Q: The target is the IrrE N-terminal-like domain-containing protein from Aneurinibacillus thermoaerophilus, and the binder is an 89-residue minibinder.

Target: MDIEQQVKKLVKKYNTICPFELADYVKVHVRYCDLPANVFGLYKRVNKQSFIVLNQNHNYIIQRFTCAHELGHRFLHRALGYFFIEEHTLFQPGRYEREANHFAVMLLTHNAEMIEGETIEQFYARHGIPKEIIGKI

Starting binder: QSKSYSPETEKAFKNAVRVFRKFTEFLENGENKETLEEIKKEAKEVKKELEEALEKGNGKNAEALKLAISIVEDVLEILDEIEKEKFNN

Predicted complex (target, then binder):
């Protein structure tokens, strides 16, 4: 099942595109911590409980996307932990981070369509995809 | 924007992120023994840094630090398994 189809299934099941609501439905604990500015958040599974930690110093748009990104790790990746960081270089993120970004974008833009004349960047921006991520999807 | 964490905690998290990035790139781009040994060495150093930050922090950021330590421990376990499977002969 590809990432888009998995997102469609999840949205149908839980009737939400809100990553905070989805986390609650799937028993993922969301926490806020003071982290370095270039760390958006982290995901970790400990003793069969899953945690998302969001950087409390970031704005809501970044926190919401980060929550969706970390849920991508929860659903797509069997590894038990991930860091999500702001990339400071021109290098593309690795595969696992790209897949988590893809999951987050599919969730937040679920059933949305571009408006005539709109660029993909404008479409992502009005759906709460941070500028910091748009060039790396 | 306000910084409420110590320089030691900031350093430990930055190093953990750097090691984790090297680990994921190692998994994707080619699993050679020299790179594996380098990442293991760095991960052990970072684990110690995170543990020291946790100990000195009086409980501040403790949950995040414990989770970061657990992620680095997972990296070390996975690298040990890869080393056994691919390079231990």
């Amino acid at each position: 099942m590809d990432i888009e189809q998995q997102v469609k299934k999840l949205v149908k099941k839980y009737n939400t595109i809100c990553p905070f609501e989805l986390a609650d439905y799937v028993k993922v604990h969301v926490r806020y911590c003071d982290l370095p500015a270039n760390v958006f958040g982290l995901y970790k599974r400990v003793n069969k409980q899953s945690f998302i930690v969001l950087n409390q110093n970031h704005n809501y748009i970044i926190q919401r996307f980060t929550c969706a990104h970390e849920l991508g790790h929860r659903f797509l990746h069997r590894a038990l932990g991930y860091f999500f960081i702001e990339e400071h270089t021109l290098f593309q993120p690795g595969r696992y981070e790209r897949e988590a970004n893809h999951f987050a974008v599919m969730l937040l833009t679920h059933n949305a369509e571009m408006i005539e004349g709109e660029t993909i960047e404008q479409f992502y921006a009005r759906h709460g995809i941070p500028k910091e991520i748009i060039g790396k999807i | 924007q306000s910084k409420s964490y110590s320089p030691e905690t900031e350093k430990a998290f930055k190093n953990a992120v750097r090691v984790f990035r090297k680990f994921t790139e190692f998994l994707e781009n080619g699993e050679n023994k020299e790179t594996l040994e380098e990442i293991k060495k760095e991960a052990k150093e970072v684990k110690k840094e995170l543990e020291e930050a946790l100990e000195k922090g009086n409980g501040k950021n403790a949950e995040a630090l414990k989770l970061a330590i657990s992620i680095v421990e997972d990296v070390l376990e996975i690298l040990d398994e890869i080393e056994k499977e691919k390079f231990n002969n």

Where do they meet?

A: The binder's first and third helices lie against target strands carrying Cys33, Leu42, Lys44 and Gly81 to Phe83. Its N-terminal loop meets the target's Asp34, Leu35 and Pro36, while the far end of its first helix reaches the target's Arg95 and Tyr96. The structures, and the effect of every mutation, are inferred by computation rather than measured.

Q: What does L67E do in the binder's third helix?

A: Predicted affinity decreases, so the starting design remains the current lead. Leu67 rests against the target's Leu42, Lys44 and Phe51, whereas the glutamate variant has no reliable pose. Burying a charge in this largely nonpolar patch is probably costly, even with a lysine nearby.

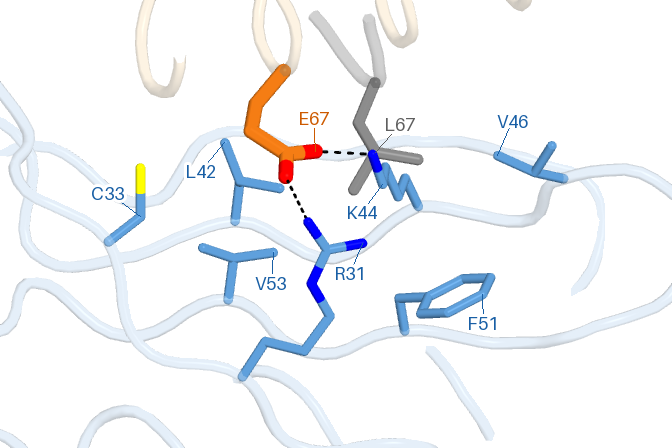
L67E near the target's Leu42, Lys44 and Phe51, with the old side chain gray, the new one orange and target residues blue. Only one of the repeated predictions is pictured each time, with dashes for its possible hydrogen bonds; the text counts only contacts that most of the models share.

Q: And N61K, in the loop before that helix?

A: Predicted affinity is about the same, and the mutation is not kept. Asn61 hydrogen-bonds to the backbone of the target's Asp34; lysine forms a salt bridge with its side chain instead. The pose shifts and the binder's Ser4 loses its hydrogen bonds to Asp34, so gains and losses may cancel.

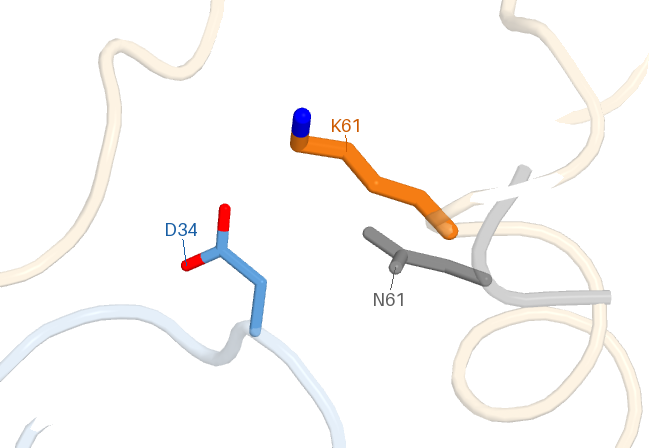
N61K beside the target's Asp34.

Q: What about F13V in the first helix with D74N in the third?

A: The pair decreases predicted affinity and is dropped. The binder's Phe13 covers the target's Leu35 and Pro36, and its Asp74 pairs with the target's Lys44. No dependable pose emerges for the variant. Either the smaller nonpolar surface or the missing charge could be responsible.

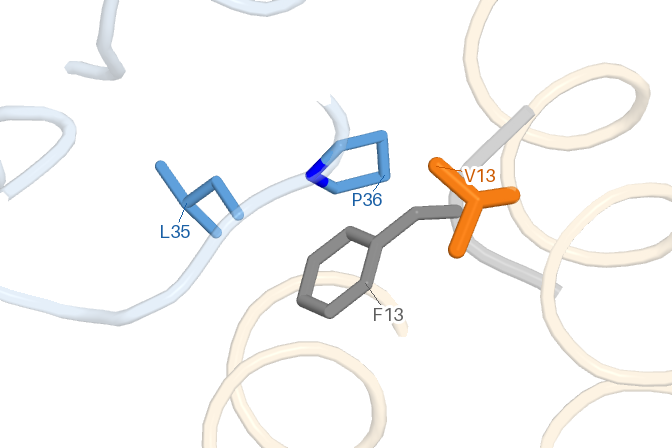
F13V with the target's Leu35 and Pro36.

Q: How does Y5R in the N-terminal loop fare with I78E in the third helix?

A: Predicted affinity increases, making this variant the current lead. Tyr5 lies against the target's Asp34, Leu35 and Pro36. Arginine keeps those contacts, adding a salt bridge to Asp34 and hydrogen bonds to the backbone of Asp34 and Leu35. Ile78 has no consistent target contact, and Glu78 just grazes the target's Leu80. The arginine's bonds are a plausible cause, but the two effects cannot be separated.

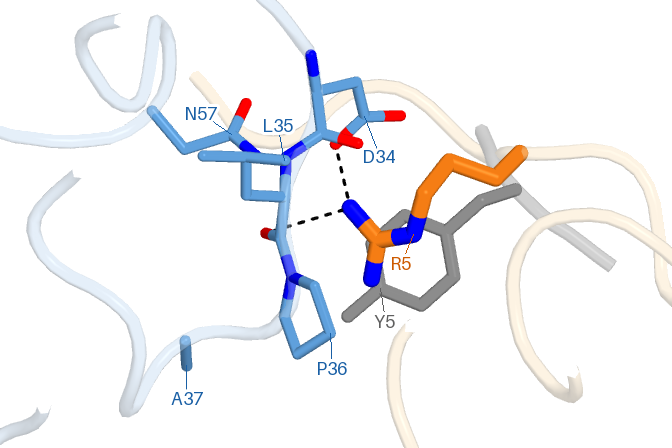
Y5R with the target's Asp34, Leu35 and Pro36.

Q: What happens with R5W at that same loop position?

A: It increases predicted affinity and takes over as the current lead. Tryptophan gives up the salt bridge and backbone bonds, but still hydrogen-bonds to the target's Asp34 and lies along Asp34 to Pro36. The binder's Phe13 also gains the target's Val39 and Phe83. A broad ring with a hydrogen-bond donor seems to suit this loop better than a positive charge.

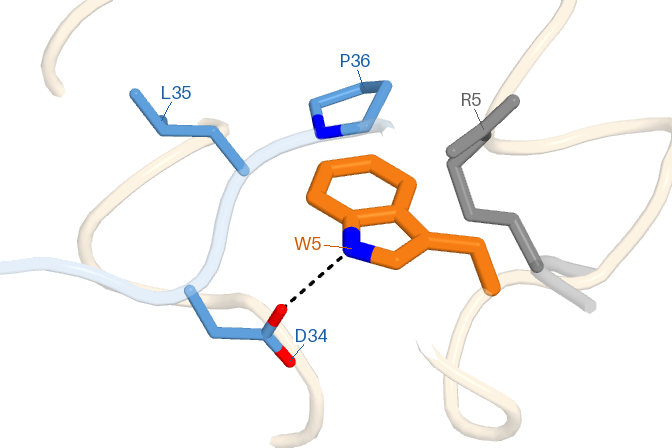
R5W by the target's Asp34, Leu35 and Pro36, with the old binder laid onto the new pose.

Q: And T24M in the first helix, together with A64G in the third?

A: Predicted affinity increases, and both mutations carry forward. Thr24 touches the target's Tyr96, while the longer, flexible methionine also reaches Leu80 and Phe83. Alanine and glycine at binder position 64 both merely brush the target's Cys33 to Leu35. Meanwhile the binder's Phe13 and Val17 move from the target's Phe83 toward Phe84. Added nonpolar contact from methionine is a reasonable explanation, though neither mutation is tested alone.

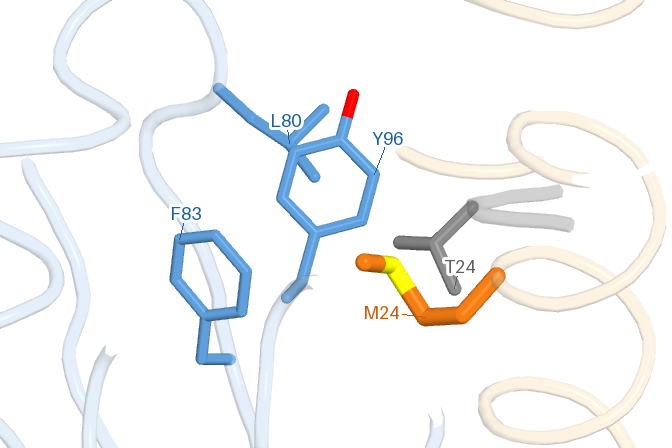
T24M among the target's Leu80, Phe83 and Tyr96.

Q: What comes of Q1R at the N-terminus plus E78A?

A: There is a large decrease in predicted affinity, and neither is kept. Binder position 1 makes no lasting target contact with either side chain, and alanine loses only Glu78's light touch on the target's Tyr82. These contacts do not explain so large a drop.

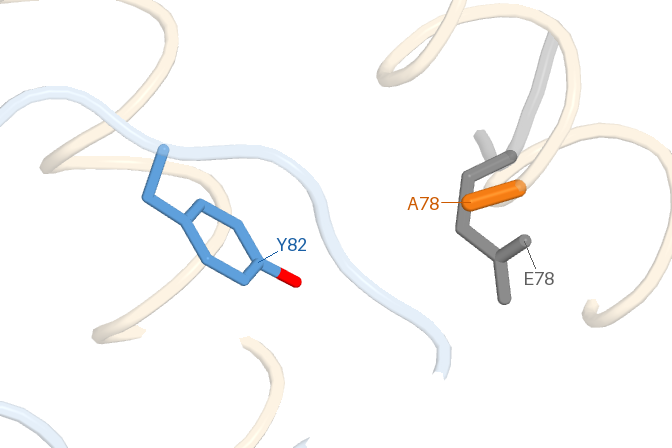
E78A near the target's Tyr82.

Q: What about R21K and E28R, both in the first helix?

A: Predicted affinity decreases sharply, so the current lead stands. Lysine preserves Arg21's salt bridge to the target's Glu86 but loses its contact with His88. Glu28 sits against the target's Gly94 to Tyr96, hydrogen-bonding to the backbone of Arg95 and Tyr96; arginine retains only a contact with Tyr96. A carboxylate can accept bonds from backbone amides and arginine cannot, which may matter, though R21K could contribute too.

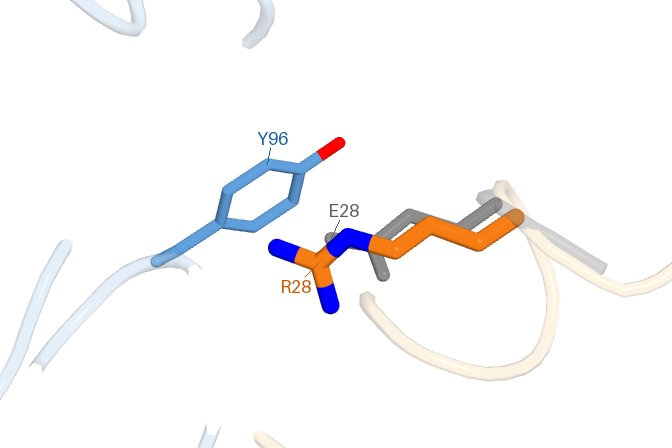
E28R by the target's Tyr96, with the old binder laid onto the new pose.

Q: How does V75F do in the third helix?

A: It brings a steep decrease in predicted affinity and is discarded. Valine and phenylalanine alike only skim the target's Tyr82. Elsewhere some contacts appear, while the binder's Glu10 loses the target's Pro36 and its Phe23 loses Tyr82. The bulky ring may disturb how the binder's helices sit, but the contacts leave the cause unclear.

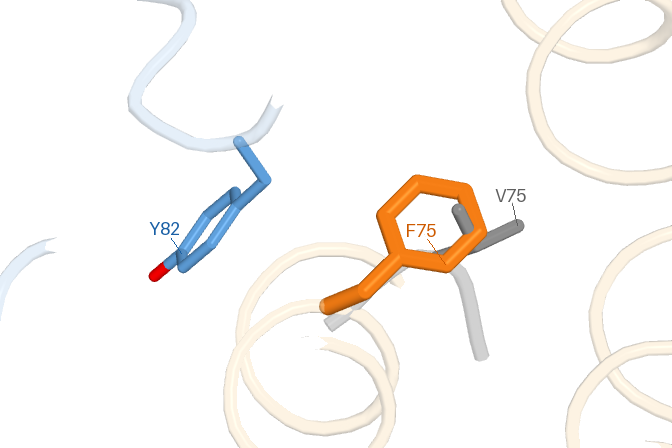
V75F next to the target's Tyr82.

Q: And E63A with E78G, at opposite ends of that helix?

A: Predicted affinity decreases greatly, leaving the current lead in place. The binder's Glu63 leans on the target's Cys33 and its Glu78 grazes Tyr82, but the variant cannot be placed with confidence. Two negative charges go, and glycine tends to loosen a helix, so the cause is ambiguous.

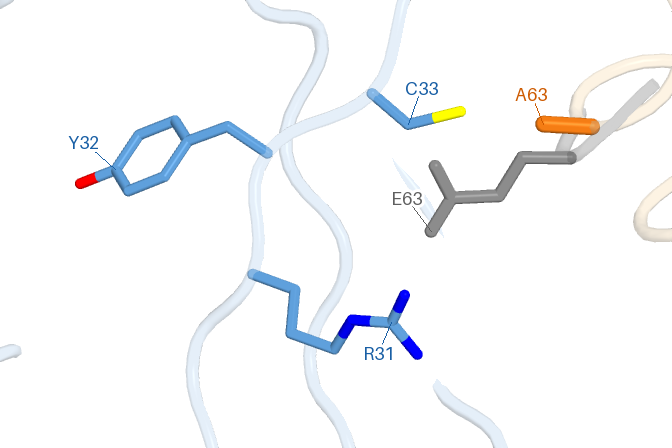
E63A near the target's Arg31, Tyr32 and Cys33, with the variant laid onto the earlier design's pose.

Q: What does E63S do by itself?

A: The decrease in predicted affinity is large, and glutamate stays. Where Glu63 rests on the target's Cys33, serine hardly reaches Cys33 or Asp34. This single mutation shows that the position matters in the predictions, perhaps through glutamate's length, its charge or its greater preference for a helix.

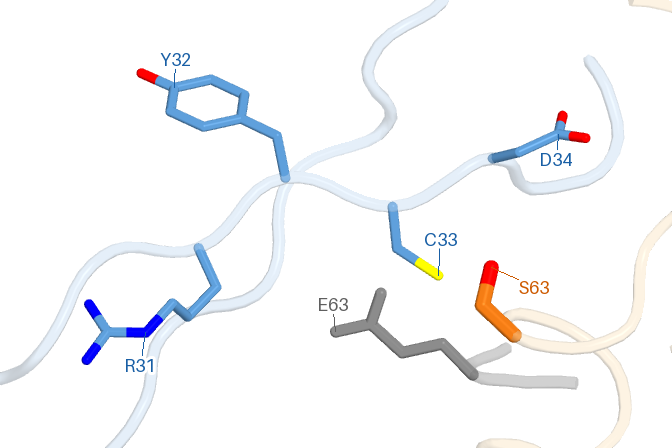
E63S with the target's Arg31 to Asp34.

Q: What about W5Y, restoring the binder's original residue?

A: Predicted affinity decreases markedly, so Trp5 is retained. Tyrosine still touches the target's Leu35 and Pro36 but loses both the packing and the hydrogen bond with Asp34. The binder's Glu10 also leaves Pro36. An aromatic ring alone is apparently not enough; tryptophan's size and ring NH probably both help.

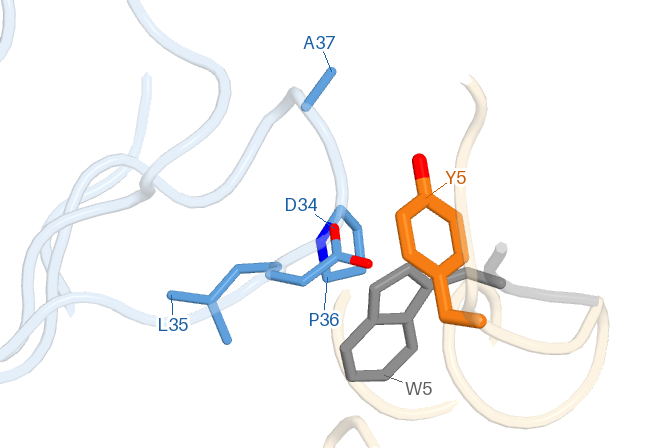
W5Y with the target's Asp34 to Ala37.

Q: How do R21M and E28K fare together?

A: They decrease predicted affinity and are set aside. The binder adopts a different pose: Met21 touches the target's Val39, replacing Arg21's salt bridge to Glu86 and contact with His88, and Lys28 holds none of Glu28's contacts. Both variants with a positive residue at position 28 do worse, but both also alter position 21.

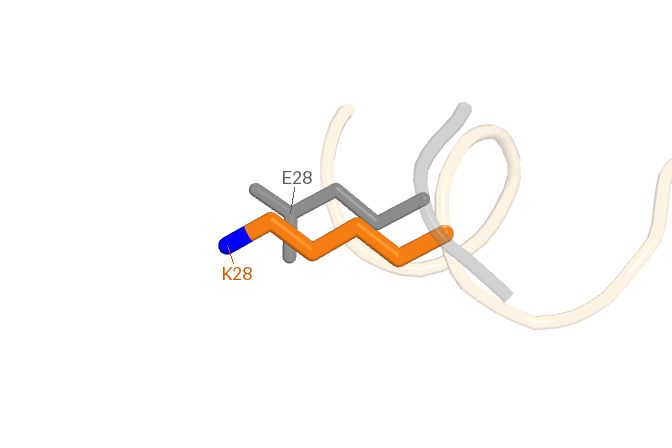
E28K, with the old binder laid onto the new pose and no target residue close enough to draw.

Q: What happens with F20N, midway along the first helix?

A: Predicted affinity increases, and this variant becomes the current lead. Phe20 lies against the target's Tyr82, Phe83 and Phe84. Asparagine keeps Phe83 and hydrogen-bonds to the backbone of Gly81. The pose shifts, returning the binder's Phe13 and Val17 to the target's Phe83. A small amide may satisfy exposed backbone while letting its neighbours settle onto that ring.

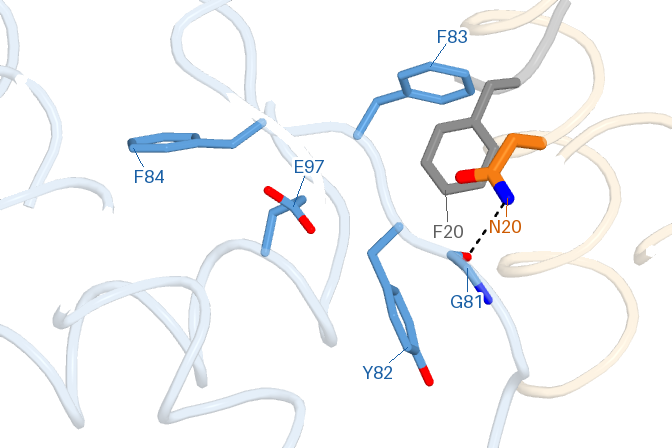
F20N with the target's Gly81 to Phe84.

Q: And A16L, one turn earlier?

A: A large decrease in predicted affinity follows, and alanine is kept. Ala16 touches the target's Phe83, whereas leucine meets Phe84, and the binder's Phe13 and Val17 lose Phe83 as well. The larger side chain probably crowds a close fit.

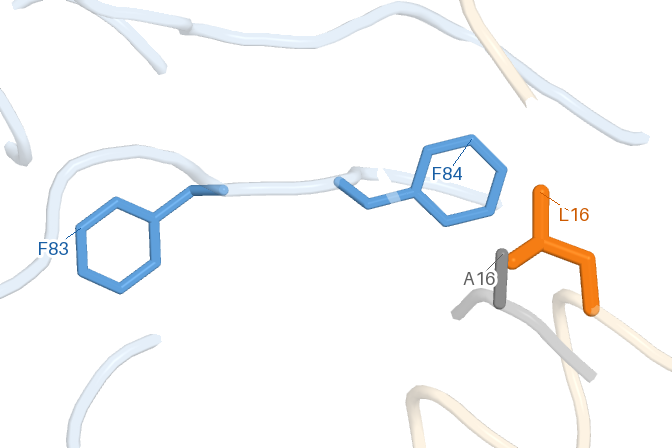
A16L beside the target's Phe83 and Phe84.

Q: What does F13R do?

A: Predicted affinity decreases steeply, so the mutation is rejected. The binder's Phe13 nestles among the target's Leu35, Pro36, Val39 and Phe83, and with arginine there is no trustworthy pose. These nonpolar residues likely offer little to compensate a buried charge. The earlier variant containing F13V also fits a preference for a large nonpolar group.

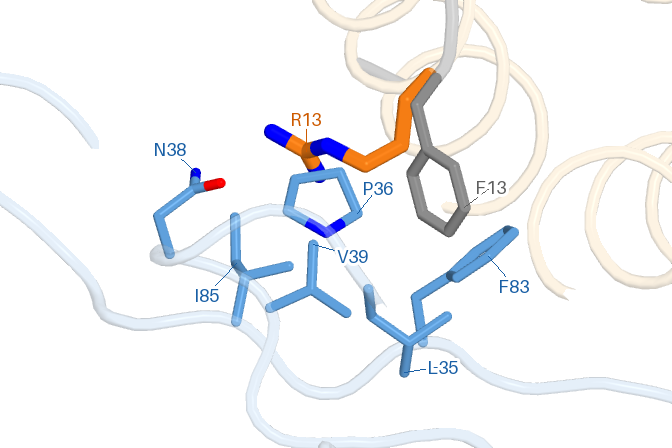
F13R near the target's Leu35, Pro36, Val39 and Phe83, with the variant laid onto the earlier design's pose.

Q: What about A62K, near the start of the third helix?

A: Predicted affinity is essentially unchanged, and the current lead stays. Neither alanine nor lysine makes steady contact with the target, which probably explains the tolerance.

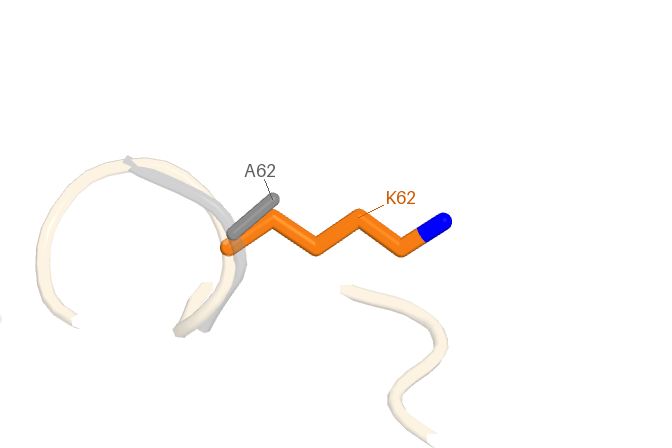
A62K, with no target residue near enough to draw.

Q: Which design is best overall?

A: The one carrying Y5W, F20N, T24M, A64G and I78E. Its predicted affinity is far above that of the start, and its interface is modelled with confidence.

Final binder: QSKSWSPETEKAFKNAVRVNRKFMEFLENGENKETLEEIKKEAKEVKKELEEALEKGNGKNAEGLKLAISIVEDVLEELDEIEKEKFNN

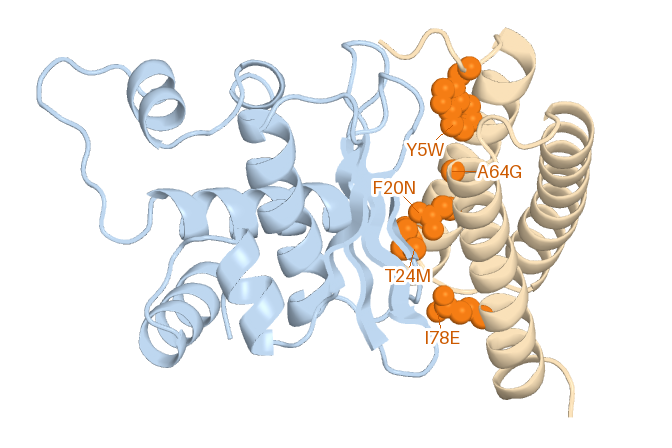
The whole final complex, with the target pale blue, the binder pale orange and side chains that differ from the start as orange spheres.

Q: What does this target want from a binder?

A: The predictions favor tryptophan at binder position 5, along the target's Asp34 to Pro36, and large nonpolar residues at 13 and 67, against the patches around Leu35 and Leu42. Around the target's Phe83 they favor the binder's small Ala16 and an Asn20 that bonds to the backbone of Gly81, with Val17 and Ile71 completing the packing. Glutamate is preferred at binder position 63, beside the target's Cys33.

Other features are supported only by paired mutations. The binder's Met24 reaches the target's Tyr82 and Tyr96, Arg21 pairs with Glu87, Asp74 pairs with Lys44, Glu28 rests on Arg95, and Glu78 bonds to the backbone of Leu80.

The predictions argue against charges at binder positions 13 and 67, extra bulk at 16 and 75, a short side chain at 63 and, less certainly, a positive residue at 28.